# Nanobody design against a peptidoglycan DD-metalloendopeptidase family protein

The target was a peptidoglycan DD-metalloendopeptidase family protein from Bacteroidota.

Target sequence: MDLSFTQVLVDLASLGRINVLDLSIDPADYLHIDLSRSIAERISYDLSKPDECEAYITSELIRLGRNVACGGYLEERLIYRSQLFVEEGEKVRSIHLGMDFWCKAGTPVYVPVEGVLHGFKDNNDPGNYGPTIILAHSTQDITWYSLYGHLSRGSLKNLEIGQYMPAGSILGKIGTKEENGEYAPHLHFQLIQDLQGMIADYPGVCALKDLEFYQMNCPDPNLLLQI

Starting nanobody, numbered sequentially along the chain: QVQLQESGGGLVQAGGSLRLSCAASGTISGFDYLGWYRQAPGKERELVAGISSDGSTDYADSVKSRFTISRDNAKNTVYLQMNSLKPEDTAVYYCAAFKIYPGGSSYWGQGTQVTVSS

Computed backbone of the complex, before any changes:
């Protein structure tokens, strides 16, 4: 049997610390924040509004003495804008397939593992990724991809498909709410085994009924980051 | 770059008082929030008391009315007056300074031990 995509990620992580944000951030300063539907229903903040979402996250960082909020892998979310993933009038496609990092706009995003530029696009529909980069990687003869959403528009300038991207280099910067698809400033980081023929986009959420496939195809980014 | 150094910790009997000081190596006026945090063994670090740049203060419910945070901008120092100490106040106490927004700058002291005996 193959060396699974999960095992490749774990093996990579065992070789040294891997990061998408500044390496100087102590792993203990990351706060795994809960933005699930159940929390959204119990707090006074309206998480669907970018400024209120940012304020809630800031209040939790202060309360717990942490610097960067992150999380969201396999989190059920009903806080995305206006039914972008609605089927038959129901709230579907709400299970988050990546890991989010809430940081101010302009925060540098780093290449975690060397790769090549596979695709990029400003996915500028409301509630979508906004400026997006996808890198292709090859590890132990397994091809896989990483997706970086909600970047600044400037992050897409001067890119060429196929260009080499060394680990630790700056990939781009987190975008403003005005350019990122109308979200509180954050990075969406997602690992993907099979892009299914896509170049500059991939589903960032799924419906519960599709979870078995998407969980396998998009494993937990924290297998790689270990934060 | 600001360095923070706590002092004033130690061993004290229940009901007693201590005053913690946090000396900064540079100006503290550039930060939006200055705070005291504590961490007991096996527990998460928690906010004890904080003071915003506008002078407003916050306190954890467990220390409200017993602890008082204050600041002296001329000395670049933050204080925590701790009265009516209880054994459950035993922890390492940290001073911290923040610029308030996600991914903003934060600076932490090395911590000072406070031990409250019964």
């Amino acid at each position: 049997m193959d060396l699974s995509f999960t095992q490749v990620l774990v093996d990579l992580a065992s070789l040294g610390r891997i990061n998408v944000l500044d390496l100087s951030i102590d792993p203990a300063d990351y706060l795994h924040i809960d933005l699930s539907r159940s929390i959204a229903e119990r707090i006074s903040y309206d998480l669907s509004k970018p400024d209120e979402c940012e304020a809630y996250i800031t209040s939790e960082l202060i309360r717990l003495g942490r610097n960067v909020a992150c999380g969201g892998y396999l989190e059920e979310r009903l806080i995305y804008r206006s039914q972008l993933f609605v089927e038959e009038g129901e709230k579907v496609r709400s299970i988050h397939l990546g890991m989010d990092f809430w940081c101010k706009a302009g925060t540098p995003v780093y290449v975690p593992v060397e790769g090549v530029l596979h695709g990029f696009k400003d996915n500028n529909d409301p509630g979508n990724y906004g400026p997006t980069i996808i890198l292709a990687h090859s590890t132990q003869d397994i091809t896989w991809y990483s997706l970086y959403g909600h970047l600044s528009r400037g992050s897409l300038k001067n890119l060429e498909i196929g260009q080499y991207m060394p680990a630790g280099s700056i990939l781009g910067k987190i975008g403003t709410k005005e350019e990122n698809g109308e979200y509180a400033p954050h990075l969406h980081f997602q690992l993907i085994q099979d892009l299914q023929g896509m170049i500059a986009d991939y589903p960032g959420v799924c419906a519960l009924k599709d979870l078995e496939f998407y969980q396998m195809n998009c494993p937990d980014p924290n297998l790689l980051l270990q934060i | 770059q600001v360095q923070l150094q706590e002092s004033g910790g130690g061993l004290v009997q229940a009901g007693g008082s201590l005053r913690l000081s946090c000396a900064a190596s540079g100006t503290i006026s550039g930060f939006d929030y200055l705070g005291w945090y504590r961490q007991a063994p096996g527990k998460e670090r928690e906010l004890v008391a904080g003071i915003s740049s506008d002078g407003s203060t916050d306190y954890a419910d467990s220390v409200k009315s017993r602890f008082t945070i204050s600041r002296d901008n001329a000395k670049n120092t933050v204080y925590l007056q701790m009265n009516s100490l209880k054994p459950e106040d035993t922890a390492v106490y940290y001073c911290a300074a923040f610029k308030i927004y996600p991914g903003g700058s934060s600076y932490w002291g090395q911590g000072t031990q406070v031990t409250v005996s019964s």

All structures and effects on binding described here were computed, and none was measured.

## 1. Tyrosine 101 to histidine

Mutating tyrosine 101 to histidine in the binder's CDR3 loop was predicted to impair binding relative to the starting design. The ring became smaller and more polar, but neither design could be placed reliably on the target, so no contacts explained the loss.

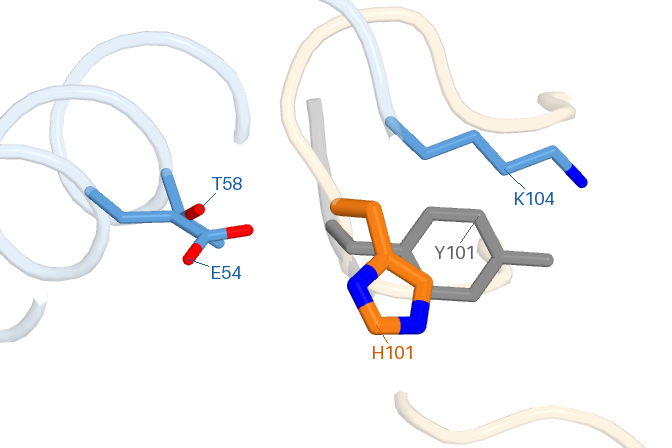
Tyrosine 101 to histidine, with the old side chain in gray, the new one in orange, and target Glu54, Thr58 and Lys104 in blue. Dashes in these pictures mark polar contacts in a single prediction; only those that persist from model to model count as bonds in the text.

## 2. Glycine 104 to threonine

The CDR3 mutation glycine 104 to threonine scored below the starting design. Threonine adds bulk and restricts the backbone, but with both poses uncertain, the cause remained open.

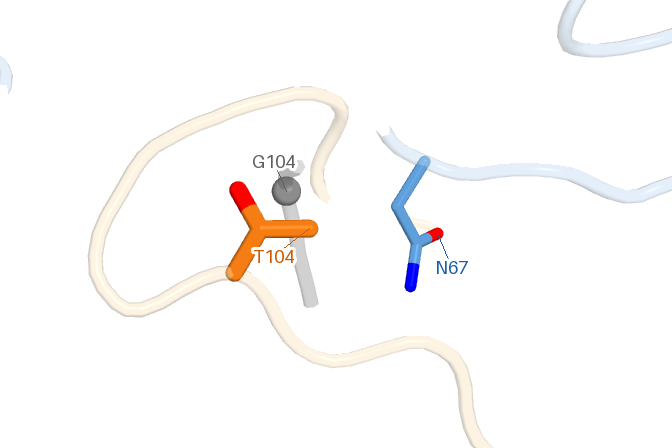
Glycine 104 to threonine beside target Asn67, with the old binder laid onto the new pose.

## 3. Phenylalanine 98 to asparagine

Changing phenylalanine 98 to asparagine, also in CDR3, was expected to reduce affinity compared with the start. A small amide replaced a hydrophobic ring, again with no dependable pose to interpret.

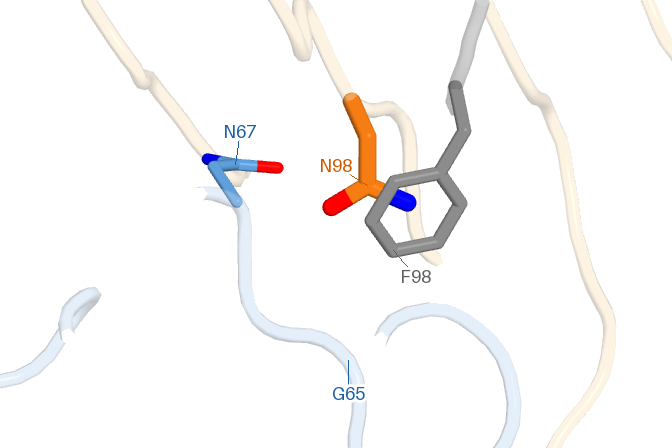
Phenylalanine 98 to asparagine, shown with target Gly65 and Asn67.

## 4. Glycine 103 to asparagine

With glycine 103 mutated to asparagine, the nanobody was predicted to bind worse, and the start remained the best design so far. Adding this polar side chain to CDR3 left the binding mode unresolved.

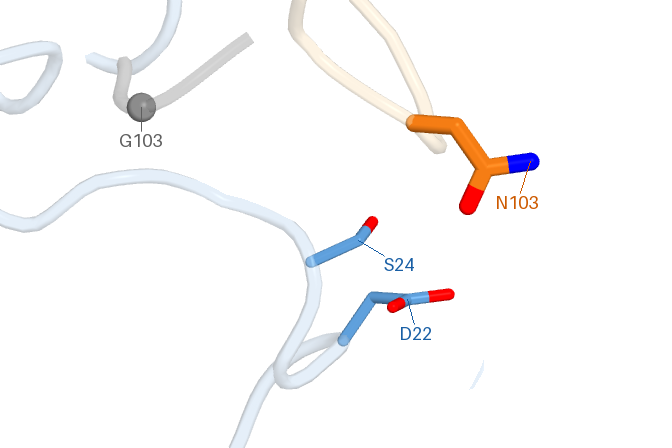
Glycine 103 to asparagine with target Asp22 and Ser24, the old binder overlaid on the new pose.

## 5. Proline 102 to valine

Proline 102 to valine was predicted to improve binding over the start and was carried forward. The nanobody now took up a well-defined pose, with Val102 in CDR3 resting against target Lys104.

Proline constrains the backbone and lacks an amide hydrogen. Replacing it may have let the loop settle against the target, while valine supplied a nonpolar surface suited to the hydrocarbon stem of lysine.

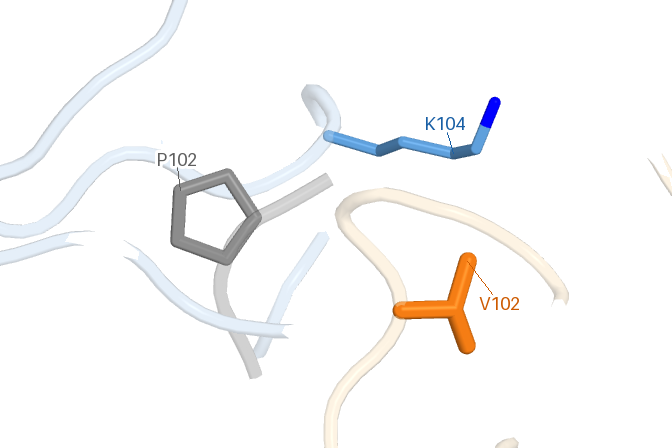
Proline 102 to valine beside target Lys104, with the old binder laid onto the new pose.

## 6. Tyrosine 33 to aspartate

The CDR1 mutation tyrosine 33 to aspartate scored far below the best design so far. Binder Tyr33 had leaned on target Ile62, and the variant had no reliable pose. A short, charged side chain was probably a poor substitute for a ring covering a hydrophobic helix residue.

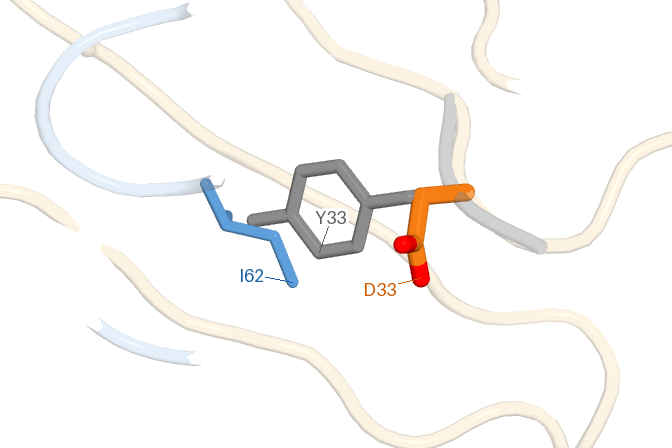
Tyrosine 33 to aspartate beside target Ile62, with the variant laid onto the earlier design's pose.

## 7. Aspartate 32 to lysine

Mutating aspartate 32 to lysine was expected to reduce affinity sharply. Asp32, in CDR1, had only grazed target Lys104, yet the charge reversal left the whole pose uncertain. Repulsion between the two lysines was a plausible cause.

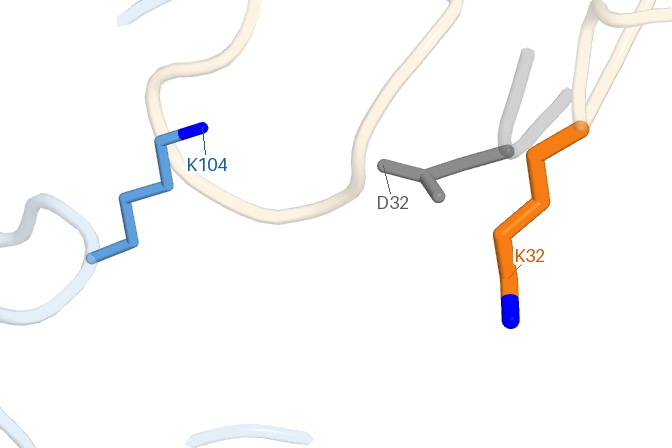
Aspartate 32 to lysine, shown with target Lys104.

## 8. Tyrosine 101 to glutamate

Tyrosine 101 to glutamate was predicted to impair binding severely. In the best design so far, binder Tyr101 lay among target Glu54, Ile57, Leu61, Trp102, Cys103 and Lys104. Its hydroxyl hydrogen-bonded to target Thr58 and the Glu54 backbone, and its main chain paired with those of target Asn67 and Lys104.

The glutamate variant could not be placed with confidence. Burying a carboxylate in this largely nonpolar pocket, near the target's acidic Glu54, was probably too costly.

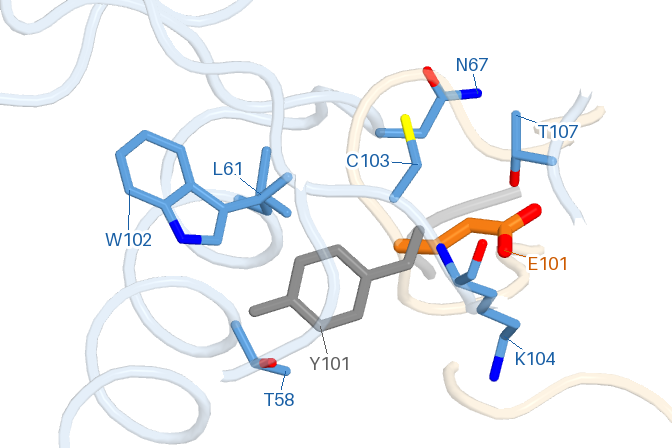
Tyrosine 101 to glutamate, laid onto the earlier design's pose, with target Thr58, Leu61, Asn67, Trp102, Cys103, Lys104 and Thr107.

## 9. Tyrosine 101 to phenylalanine

With tyrosine 101 changed to phenylalanine, the nanobody was predicted to bind far better, and Phe101 joined Val102 in the best design so far. The ring kept the same neighbors, and the main-chain bonds to target Asn67 and Lys104 survived. The hydroxyl's hydrogen bonds disappeared, and the ring now packed against target Thr58. Elsewhere, binder Ser105 gained a hydrogen bond to target Asn67.

The pocket seemed to prefer a purely nonpolar ring, consistent with the histidine and glutamate results. A buried hydroxyl must give up its water, and its new hydrogen bonds may not repay that cost.

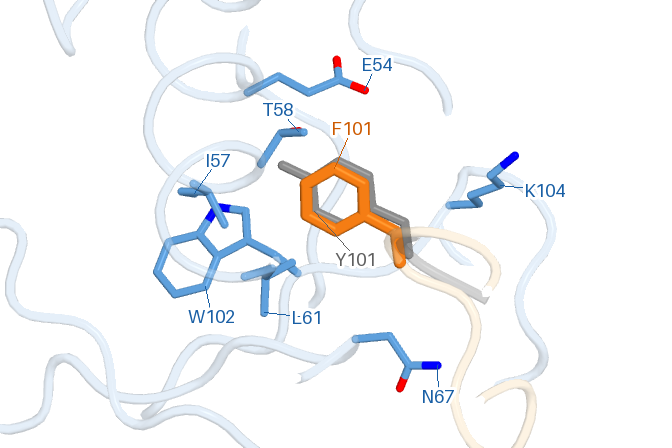
Tyrosine 101 to phenylalanine among target Glu54, Ile57, Thr58, Leu61, Asn67, Trp102 and Lys104.

## 10. Isoleucine 100 to leucine

Isoleucine 100 to leucine scored far below the best design so far. Ile100, in CDR3, had sat against Thr58 and Ile62 on the target's helix, whereas the variant lacked a trustworthy pose. Because the two side chains match in size and are both hydrophobic, the result suggested that shape mattered, perhaps isoleucine's branch close to the backbone.

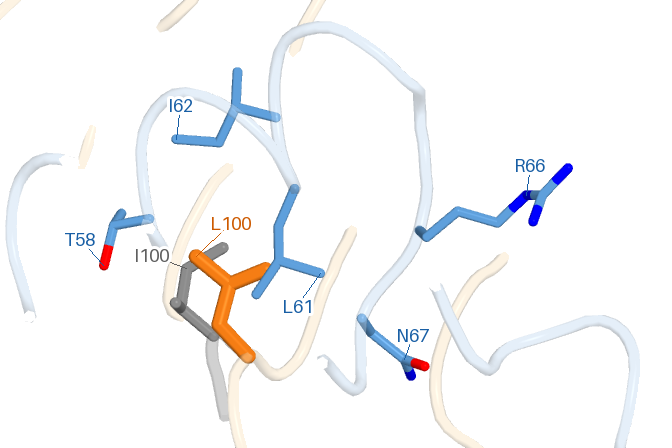
Isoleucine 100 to leucine with target Thr58, Leu61, Ile62, Arg66 and Asn67.

## 11. Phenylalanine 98 to aspartate

Changing phenylalanine 98 to aspartate was expected to reduce affinity greatly. The binder's ring had covered target Ile62 and Gly65, and without it the pose became uncertain. Together with the asparagine result, this suggested that small polar groups could not replace a broad nonpolar surface at the end of the helix.

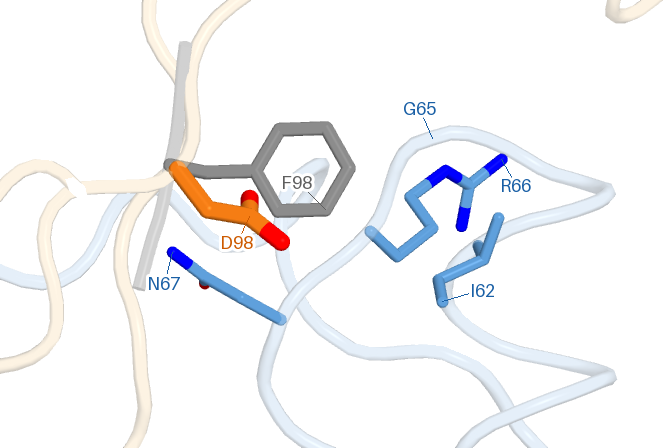
Phenylalanine 98 to aspartate, laid onto the earlier design's pose, with target Ile62, Gly65, Arg66 and Asn67.

## 12. Glycine 103 to arginine

Glycine 103 to arginine left predicted binding about the same and was not kept. Binder Gly103 had only brushed target Ile25, Asp29, Asn67 and Val68. Arginine lay against target Asp22 and Ile25 and hydrogen-bonded to the Leu21 backbone. Binder Phe98 and Ile100 gained contact with target Asn67, which binder Ser105 now bonded through its backbone in place of its side chain.

The cost of immobilizing and partly burying a long, charged side chain may have canceled the added contacts.

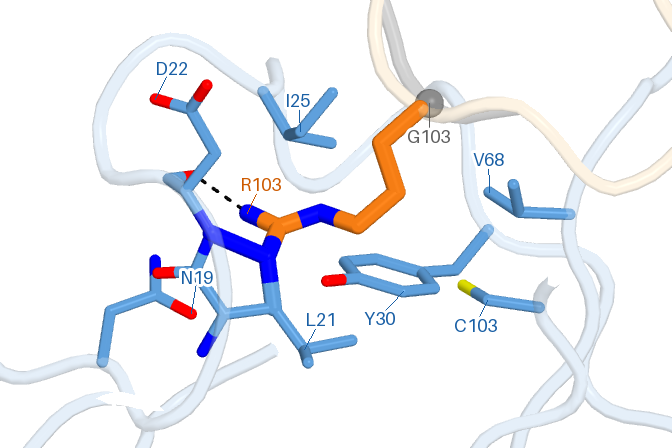
Glycine 103 to arginine with target Asn19, Leu21, Asp22, Ile25, Tyr30, Val68 and Cys103.

## 13. Aspartate 32 to asparagine

The mutation aspartate 32 to asparagine scored about level with the best design so far and was not carried forward. By this stage binder Asp32 formed a salt bridge with target Lys104, while asparagine made no lasting contact.

Binder Ile100 traded target Thr58 for Leu61, and the binder's Gly104 backbone took over from Ser105 in bonding to target Asn67. Framework Arg45 came near the similarly charged target Arg66. The salt bridge thus appeared dispensable, suggesting that lysine's earlier penalty came from its positive charge or length.

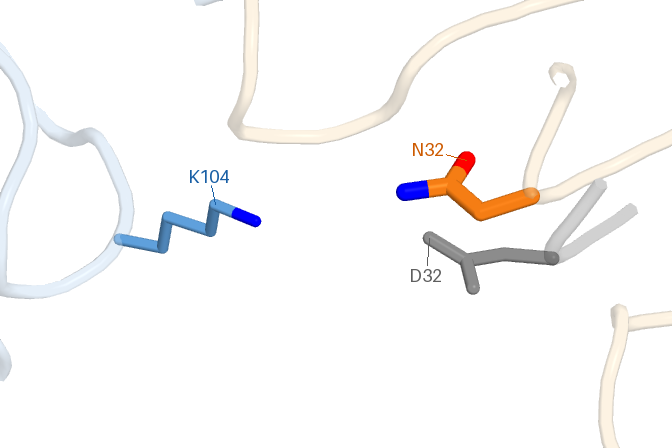
Aspartate 32 to asparagine beside target Lys104.

## 14. Isoleucine 100 to serine

With isoleucine 100 mutated to serine, the nanobody was predicted to bind far worse. Serine hydrogen-bonded to target Lys104 but gave up the packing against target Thr58 and Ile62. Binder Phe101 lost touch with target Glu54 and Ile57, and binder Lys99 lost its backbone bond to target Asn67.

Framework Arg45 and Leu47 gained hydrogen bonds to the target backbone at Gly65 and Arg63, respectively, although Arg45 also approached the positive target Arg66. As with leucine, the likely loss was isoleucine's close fit, which may also have helped seat the neighboring ring.

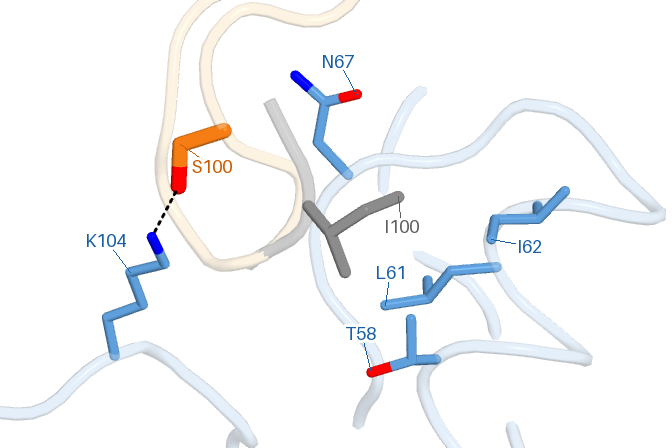
Isoleucine 100 to serine with target Thr58, Leu61, Ile62, Asn67 and Lys104.

## 15. Serine 105 to threonine

Serine 105 to threonine, in CDR3, was predicted to impair binding. The side-chain hydrogen bond to target Asn67 gave way to one from the backbone. Binder Ser106 gained a bond to target Asp29, but binder Lys99 lost its backbone bond to target Asn67. The extra methyl group may have nudged the loop out of its preferred position.

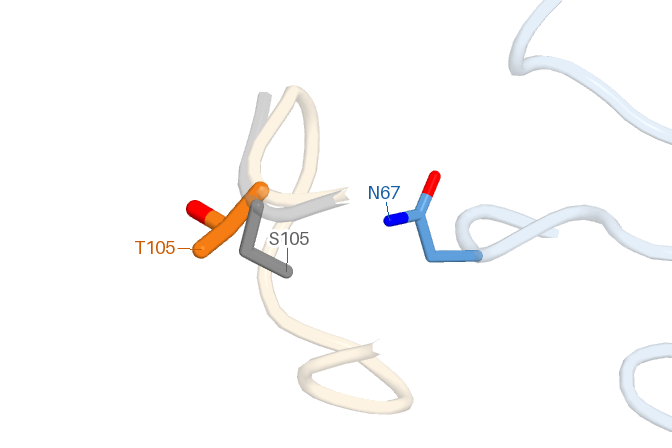
Serine 105 to threonine beside target Asn67.

## 16. Glycine 103 to isoleucine

Mutating glycine 103 to isoleucine was expected to enhance affinity greatly, and the mutation was kept. Where glycine had made only glancing contact, binder Ile103 nestled against target Leu21, Asp22, Ile25 and Cys103. Binder Phe98 and Ile100 gained contact with target Asn67, and binder Ser105 switched to bonding it through the backbone.

Those same shifts had accompanied arginine without benefit, so the gain probably came from isoleucine's own fit to a mostly hydrophobic patch. Polar asparagine had scored below glycine here, though in the starting design.

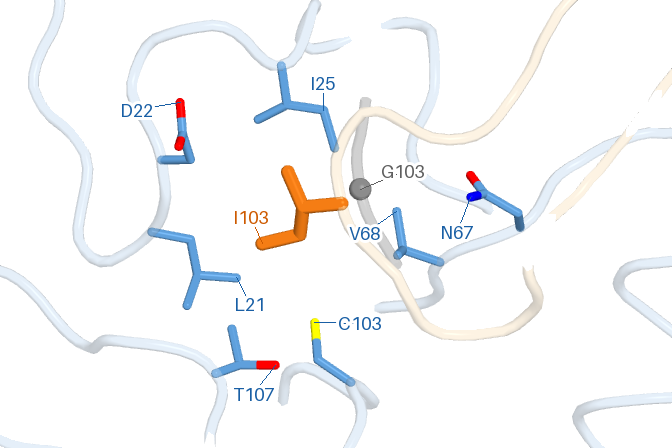
Glycine 103 to isoleucine with target Leu21, Asp22, Ile25, Asn67, Val68, Cys103 and Thr107.

## Final design

The best design overall combined proline 102 to valine, tyrosine 101 to phenylalanine and glycine 103 to isoleucine. It was predicted to bind far better than the start, with a confidently modelled interface.

Final sequence: QVQLQESGGGLVQAGGSLRLSCAASGTISGFDYLGWYRQAPGKERELVAGISSDGSTDYADSVKSRFTISRDNAKNTVYLQMNSLKPEDTAVYYCAAFKIFVIGSSYWGQGTQVTVSS

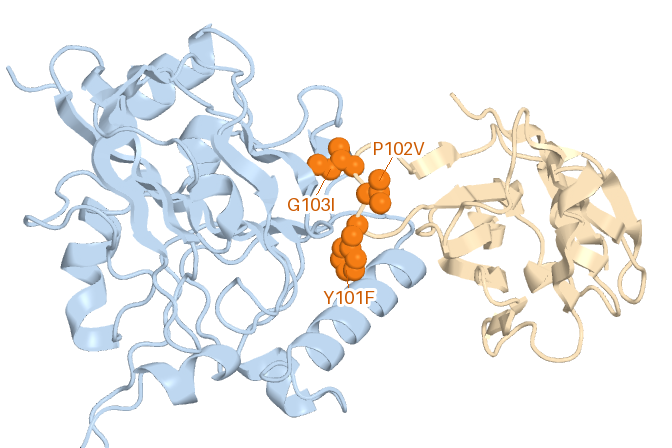
The final complex, with the target in pale blue, the binder in pale orange and the side chains that differ from the start as orange spheres.

## What this target wants from a binder

The predictions favored a hydrophobic CDR3 held by backbone hydrogen bonds to target Asn67 and Lys104. At its center, binder position 101 did best with a nonpolar aromatic ring between the target's helix and Trp102. Around it, they favored Phe98 over target Gly65, the particular shape of Ile100 against the helix, valine over proline at 102, and Ile103 against target Leu21 and Ile25.

Outside CDR3, binder Tyr33 covered target Ile62, and position 32 accepted aspartate or neutral asparagine. Framework Tyr37 and Trp108 also contacted target Gly65, but were not varied.

The predictions disfavored small polar or acidic replacements at binder positions 33, 98, 100 and 101, as well as lysine at 32 and threonine at 104 or 105. Even leucine was a poor substitute at 100. Overall, they rewarded well-fitted nonpolar packing more than additional side-chain hydrogen bonds or a salt bridge.